Nanobody design against a DUF6504 domain-containing protein from an Anaerolineae bacterium

Target sequence: MPTTIFQLITVELPVGAGHDALPAAFWWHGRRYEIAGYGRRWQDEDESWQHLLAQTRAGDTVELRRHGQTGEWQLARAWWQDAAV

Starting nanobody (VHH): QVQLVESGGGLVQAGGSLRLSCTASGRTSDLWQVAWFRQAPGKERDRVSAILLSNGFAWYHDSVKGRFTISRDNAKNTVYLQMNSLKPEDTAVYYCAAISNLPSGSDDPYDYWGQGTQVTVSS

Co-folded model of the target and the binder:
Amino acid sequence: MPTTIFQLITVELPVGAGHDALPAAFWWHGRRYEIAGYGRRWQDEDESWQHLLAQTRAGDTVELRRHGQTGEWQLARAWWQDAAV
Amino acid sequence: QVQLVESGGGLVQAGGSLRLSCTASGRTSDLWQVAWFRQAPGKERDRVSAILLSNGFAWYHDSVKGRFTISRDNAKNTVYLQMNSLKPEDTAVYYCAAISNLPSGSDDPYDYWGQGTQVTVSS
């Protein structure tokens, strides 16, 4: 079962990437998560959020989402390899 | 739809090696990640290793780092788990599982599962 979070995160974009690039890393609760790759992408029916599955280098699967109007990023859900707090 | 079939399981003495294969068929171009899970009797199913099909990035659980190697052959739609220096604690049914790039409403990101292959490591 995933951990439901839906909290704002700070993302790092790849070097030289534009504003609509996918994150290379994100920060949540003072910890940095490097992204190893991207998978499934989808959009809410009302187009408010654009969702992305990603795997961290630590092996976690995370669902990130970006608000379609504000560009803010959130960590929506996580399947932590170890139990997370 | 995608079907996953494992092979390569068997009985081996401690310190031995086995190579598991996971062959995918069907709409394999939709797959994003392949992982190996294992489940011993009375234990929860644990992810052992995973590989991203797009870039080959490999992840290993700490209990198998340095002993197991995951690899892919995209031309054959096959992912391998080379298991070296096997221990009795590695005895389990090993399952291949895959995450697709297609939308899913499920709480489990793994859309497809194989039937499993038994690995038994005797002391």
């Amino acid at each position: 079962m995933p951990t439901t979070i839906f909290q704002l995160i700070t993302v790092e974009l790849p070097v030289g990437a534009g504003h609509d690039a996918l994150p290379a890393a994100f920060w949540w609760h003072g910890r940095r998560y490097e992204i190893a790759g991207y998978g499934r992408r989808w959009q809410d029916e009302d187009e408010s959020w654009q969702h992305l599955l990603a795997q961290t280098r630590a092996g976690d699967t995370v669902e990130l989402r970006r608000h379609g109007q504000t560009g803010e990023w959130q960590l929506a859900r996580a399947w932590w390899q170890d139990a997370a707090v | 739809q995608v079907q996953l079939v494992e092979s390569g399981g068997g009985l081996v003495q401690a310190g031995g090696s086995l190579r598991l294969s996971c062959t995918a068929s069907g709409r394999t171009s939709d797959l994003w990640q392949v992982a190996w899970f294992r489940q011993a009797p009375g234990k929860e199913r644990d992810r052992v290793s995973a590989i991203l099909l797009s870039n080959g990035f490999a992840w290993y659980h700490d209990s198998v780092k340095g002993r197991f190697t995951i690899s892919r052959d995209n031309a054959k739609n096959t992912v391998y788990l080379q298991m070296n220096s096997l221990k009795p604690e590695d005895t389990a049914v090993y399952y291949c599982a895959a995450i697709s790039n297609l939308p899913s409403g499920s709480d489990d990101p793994y859309d497809y599962w194989g039937q499993g292959t038994q690995v038994t490591v005797s002391s």

The site consists of target strand residues Ala36 to Arg40, Leu53 to Thr56, Gly59, Thr61, Arg77 and Trp79, with loop residues Arg57, Ala58, Gln81 and Asp82. The binder reaches it with its three CDR loops and framework Arg47. Numbering is sequential along each chain and follows no antibody scheme.

All structures and binding effects here come from computation, not experiment. Each mutant is built on and compared with the parent sequence, meaning the best design up to that point. Edits always refer to the binder.

Mutant 1. With p.Gln33Leu, the modelled interaction gets stronger. This CDR1 glutamine hydrogen-bonds to target Gln55, whereas leucine rests against the same residue. An exposed hydrogen bond competes with water, so burying nonpolar surface may be worth more here. Leu33 joins the parent sequence.

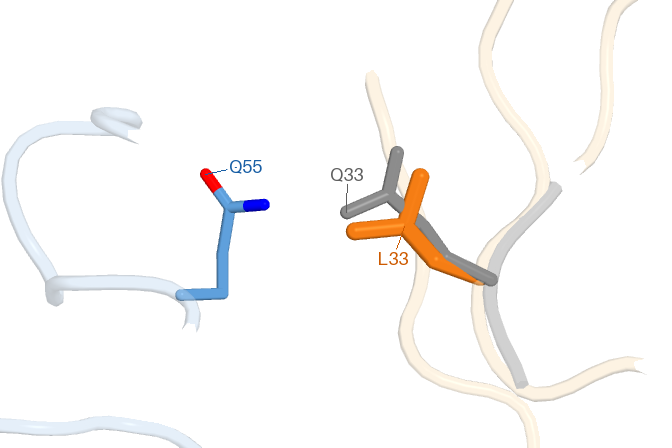
p.Gln33Leu beside target Gln55, with the old side chain in gray, the new one in orange and the target in blue. Here and below, any dashes link polar atoms that lie close in one sampled model; some don't hold up in repeat predictions, and the text doesn't count them.

Mutant 2. The CDR3 pair p.Ser100Asp + p.Leu102Ile gives a predicted loss. Both positions hydrogen-bond to target Arg40 through their backbones before and after, and Asp100 adds a salt bridge to it. Binder Asp111 already pairs with that arginine, so another acid may offer little, but the loss cannot be assigned to either edit.

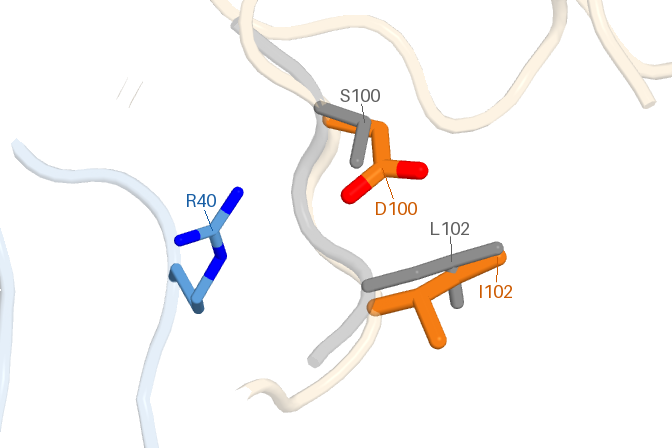
p.Ser100Asp + p.Leu102Ile next to target Arg40.

Mutant 3. p.Asp111Ser is predicted to impair binding. The CDR3 aspartate forms a salt bridge with target Arg40, while the short, neutral serine makes no lasting contact with the target. The charge pair therefore appears useful.

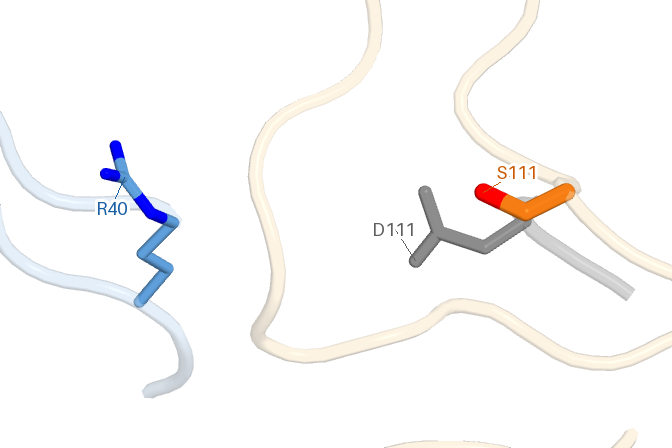
p.Asp111Ser next to target Arg40.

Mutant 4. Under p.Trp32Tyr, the modelled interaction gets weaker. In CDR1, tryptophan lies across target Tyr38, Gly39, Leu53, Ala54 and Gln55. Tyrosine gains hydrogen bonds to the backbone and side chain of Gln55 but no longer covers Leu53 or Ala54. The broad indole ring seems to suit this patch better than a smaller ring with extra polar bonds.

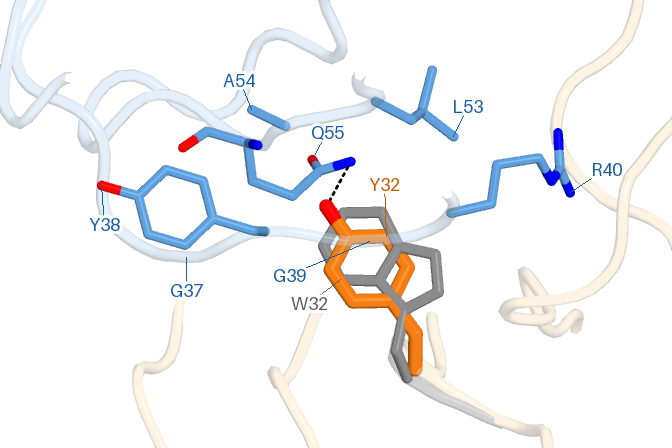
p.Trp32Tyr among target Tyr38, Gly39, Leu53, Ala54 and Gln55.

Mutant 5. p.Trp59Thr + p.Asn101Leu yields a predicted gain. In CDR2, Trp59 hydrogen-bonds to the backbone of target Ala58 and leans on Ala58, Gly59 and Gln81; threonine retains only the Gly59 contact. In CDR3, Leu101 sits on target Gly39 as asparagine does, but gives up a hydrogen bond to the Arg40 backbone.

Elsewhere, binder Arg47 gains hydrogen bonds to target Thr61 and, through its backbone, Gln81. Binder Asp107 loses its contacts with target Pro2 and Trp79, and binder Asp62 comes near the like-charged target Asp82. A smaller residue at 59 may let the framework settle closer, and leucine may cover Gly39 better, but neither edit is tested alone. Both enter the parent sequence.

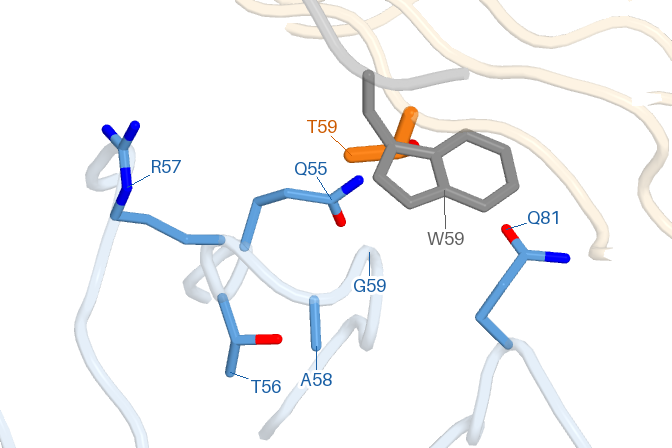
p.Trp59Thr near target Ala58, Gly59 and Gln81.

Mutant 6. A large predicted loss follows p.Ser100Gln + p.Leu102Tyr. Both CDR3 positions keep their backbone hydrogen bonds to target Arg40, while binder Arg47 loses its bond to target Thr61. The larger side chains may crowd the loop, though the contacts do not account for so big a change.

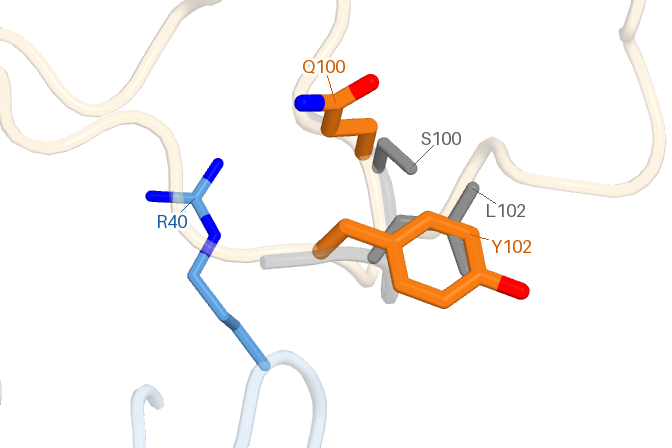
p.Ser100Gln + p.Leu102Tyr next to target Arg40.

Mutant 7. p.Ser100Pro weakens the modelled interaction. Position 100 keeps its backbone bond to target Arg40, but binder Pro109 loses its own, and Arg47 again parts from target Thr61. Proline restricts backbone geometry and may shift the rest of CDR3.

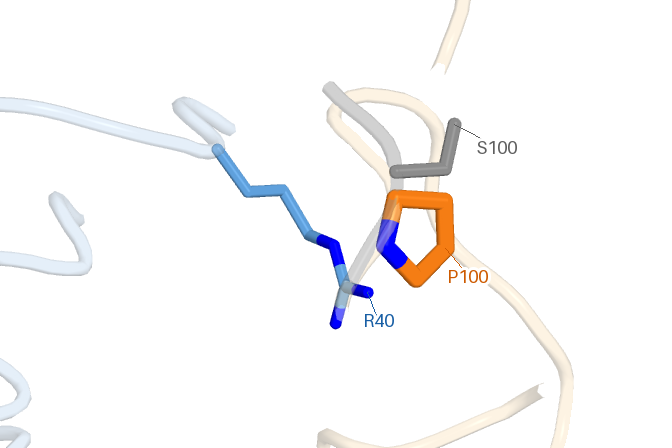
p.Ser100Pro next to target Arg40.

Mutant 8. p.Ser100Tyr is predicted to impair binding. The backbone bond to target Arg40 persists and the ring finds no new partner, so the contacts leave the loss unexplained. Taken with the earlier edits at 100, it suggests that a small, flexible residue best fits this part of the loop.

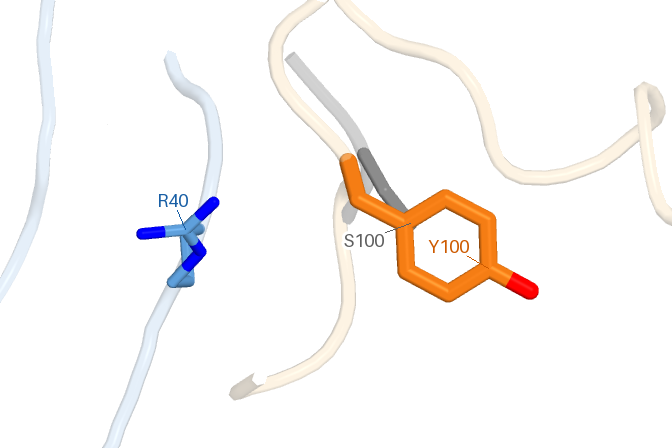
p.Ser100Tyr next to target Arg40.

Mutant 9. With p.Asp107Trp + p.Tyr110Leu, predicted binding is essentially unchanged. In CDR3, position 107 trades a salt bridge with target Arg77 for packing against target Met1, and position 110 loses a glancing contact with target Thr61. Binder Arg47 also loses a hydrogen bond to target Gln81.

The framework meanwhile picks up the target's C-terminus: binder Phe37 meets Val85, binder Glu44 meets Ala84, and the backbone of binder Arg45 bonds to that of Val85. These changes may offset one another. Neither edit is kept.

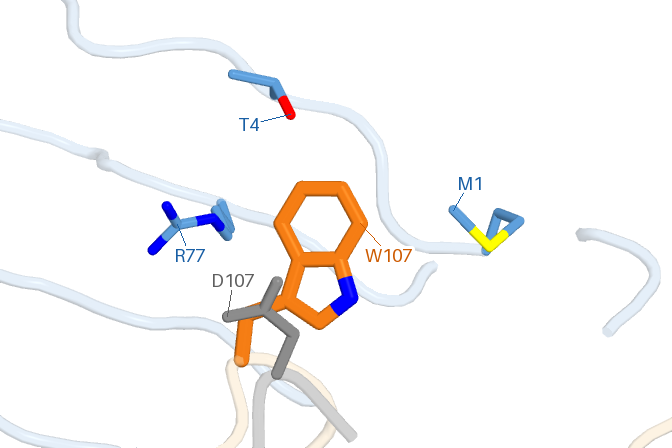
p.Asp107Trp with target Met1, Thr4 and Arg77.

Mutant 10. p.Leu33Pro makes the modelled interaction much weaker. Leucine sits firmly against target Gln55, which proline only grazes. Binder Arg47 loses its bond to target Thr61, although Asp107 regains its backbone bond to target Trp79. Proline probably lacks the reach needed here and may also distort the backbone beside binder Trp32.

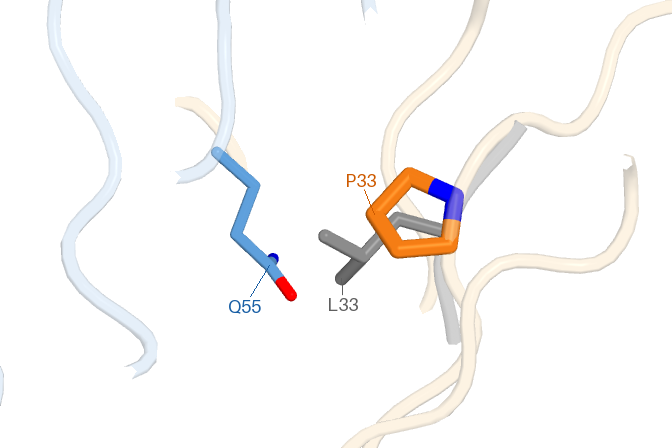
p.Leu33Pro beside target Gln55.

Mutant 11. p.Asp107Glu + p.Asp111Phe is predicted to impair binding severely. Despite keeping its charge, Glu107 forms no salt bridge with target Arg77 and only brushes that residue and Trp79. Phe111 has no stable target contact in place of the salt bridge to Arg40, and binder Pro109 loses its backbone bond to Arg40 too. Mutant 3 suggests that removing Asp111 explains part of the loss.

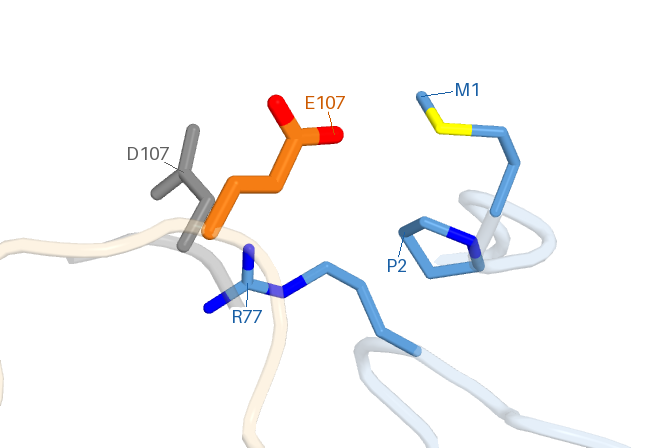
p.Asp107Glu with target Met1, Pro2 and Arg77.

Mutant 12. For p.Phe57Asp, the result is a predicted loss. The CDR2 phenylalanine packs against target Ala36 and Arg57. Aspartate hardly reaches Ala36 and makes no salt bridge with Arg57. An arginine can offer a flat, partly nonpolar surface as well as a charge, and here it seems to prefer a ring.

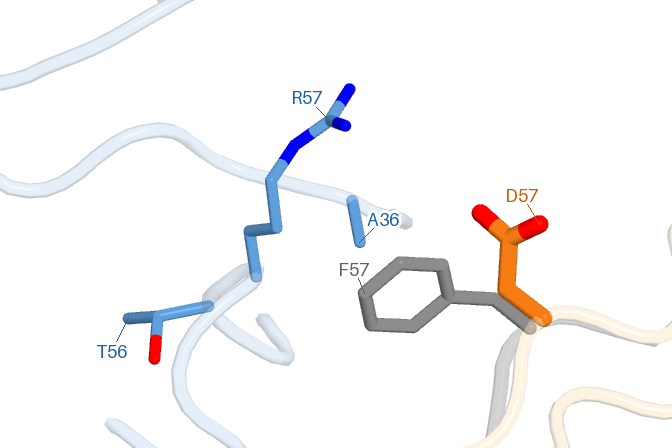
p.Phe57Asp near target Ala36, Thr56 and Arg57.

Mutant 13. The modelled interaction gets far weaker with p.Tyr110Thr. Only a marginal contact with target Thr61 disappears, too little to explain the result. Leucine loses that contact as well in mutant 9 with no net cost, albeit alongside another edit. Position 110 may need a bulky hydrophobic group to support CDR3 itself.

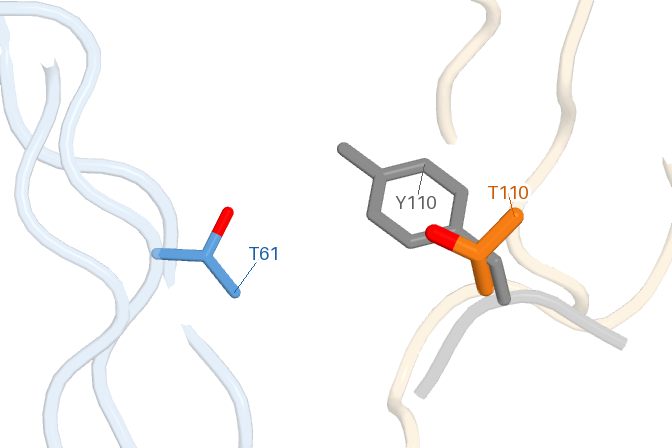
p.Tyr110Thr near target Thr61.

Mutant 14. p.Phe57Asp + p.Thr59Tyr brings a predicted loss. Tyr59 extends threonine's contact with target Gly59 to Gln55 and Arg57. However, Asp57 again gives up the ring's packing on target Ala36 and Arg57, and binder Asn55 loses its hydrogen bond to the Ala36 backbone. Since p.Phe57Asp is unfavorable alone, the comparison shows only that tyrosine does not rescue it.

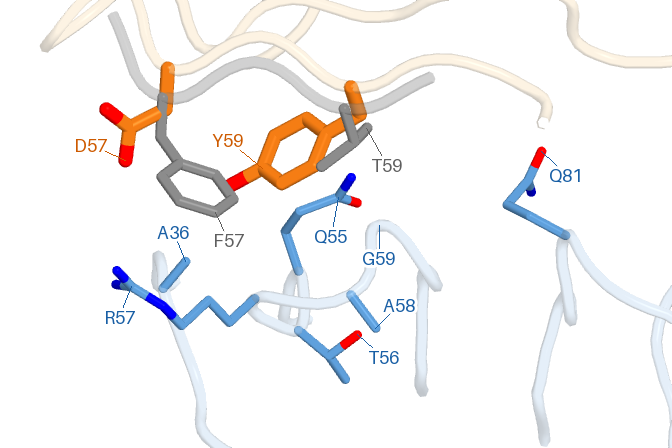
p.Phe57Asp + p.Thr59Tyr near target Ala36, Gln55, Arg57 and Gly59.

Mutant 15. p.Pro109Gln is predicted to impair binding. This CDR3 proline lies on target Trp79 and bonds to target Arg40 through its backbone. Glutamine keeps the Trp79 contact, loses the Arg40 bond and hydrogen-bonds to target Thr61.

Binder Arg47 loses its own bond to Thr61 and its backbone bond to target Gln81, against which it now packs. Binder Asp62 moves away from target Asp82, without any net predicted benefit. A polar amide may be costly to bury beside Trp79.

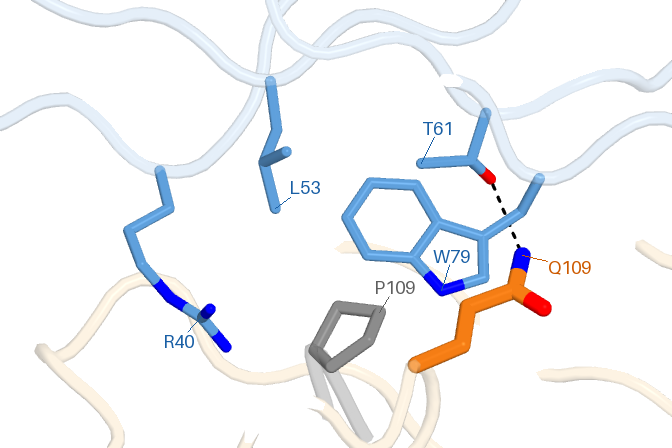
p.Pro109Gln among target Arg40, Leu53, Thr61 and Trp79.

Mutant 16. p.Pro109Leu is predicted to improve binding. Leucine also gives up the backbone bond to target Arg40, but packs against both Thr61 and Trp79. The gain comes even though binder Arg47 loses its bond to target Thr61 and Asp107 its salt bridge to target Arg77. The contrast with glutamine suggests that this spot rewards a nonpolar side chain with more reach than proline. Leu109 passes into the parent sequence.

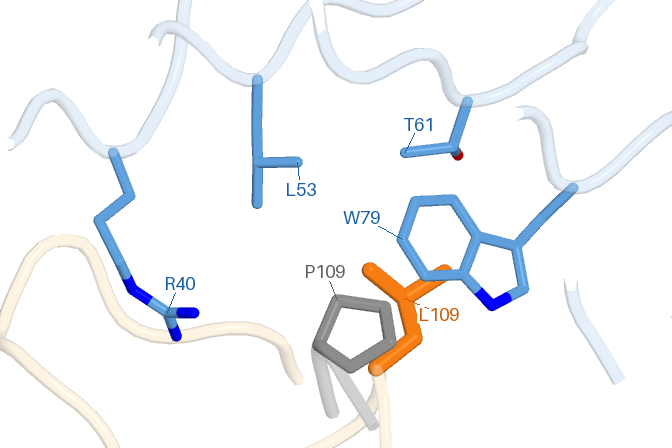
p.Pro109Leu among target Arg40, Leu53, Thr61 and Trp79.

Mutant 17. p.Trp32Gly + p.Leu52Tyr causes a large predicted loss. The model cannot place this nanobody reliably, so its contacts are unknown. In the parent sequence, Trp32 hydrogen-bonds to the backbone of target Tyr38 and covers Tyr38, Gly39, Leu53 to Gln55 and Thr61, while CDR2 Leu52 rests on target Ala36 and Gln55. Glycine removes the whole ring and tyrosine may crowd the adjoining space, but their effects cannot be separated.

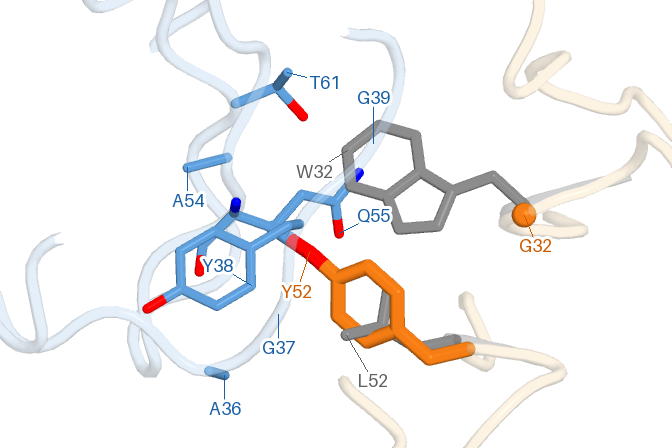
p.Trp32Gly + p.Leu52Tyr with target Ala36, Tyr38, Gly39, Ala54, Gln55 and Thr61.

The best design overall is mutant 16, carrying p.Gln33Leu + p.Trp59Thr + p.Asn101Leu + p.Pro109Leu. Its interface is modelled with confidence, and its predicted binding is much stronger than that of the starting nanobody.

Final sequence: QVQLVESGGGLVQAGGSLRLSCTASGRTSDLWLVAWFRQAPGKERDRVSAILLSNGFATYHDSVKGRFTISRDNAKNTVYLQMNSLKPEDTAVYYCAAISLLPSGSDDLYDYWGQGTQVTVSS

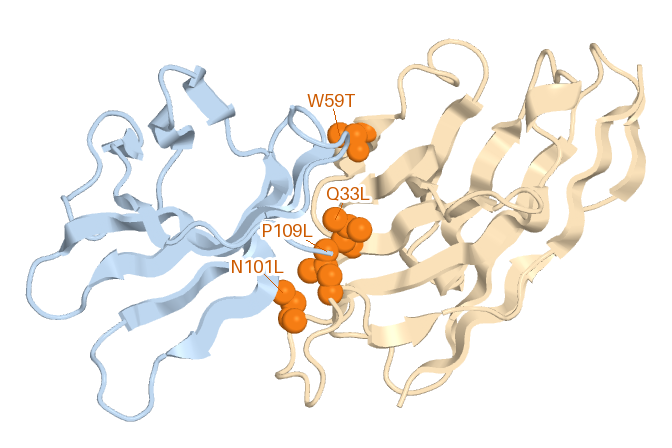
The final complex, with the target in pale blue, the binder in pale orange and side chains that differ from the start as orange spheres.

Against this target, the predictions favor nonpolar cover over the strands. That means tryptophan at binder position 32 across target Tyr38, Gly39 and Leu53 to Gln55, leucine at 33 on Gln55, phenylalanine at 57 on Ala36 and Arg57, and leucine at 109 on Thr61 and Trp79. Thr59 and Leu101, each over a target glycine, are supported only as a pair. Binder Leu52, Asn55 and Arg47 complete the interface but are not tested individually.

At target Arg40, the predictions favor aspartate at binder position 111 and serine at 100, with the backbones of 100 and 102 supplying hydrogen bonds. The salt bridge to target Arg77 appears dispensable. They argue against shrinking Trp32, proline at 33 or 100, larger residues at 100, aspartate at 57, glutamine at 109 and threonine at 110. An added hydrogen bond or salt bridge is not, by itself, a reliable sign of a predicted gain at this site.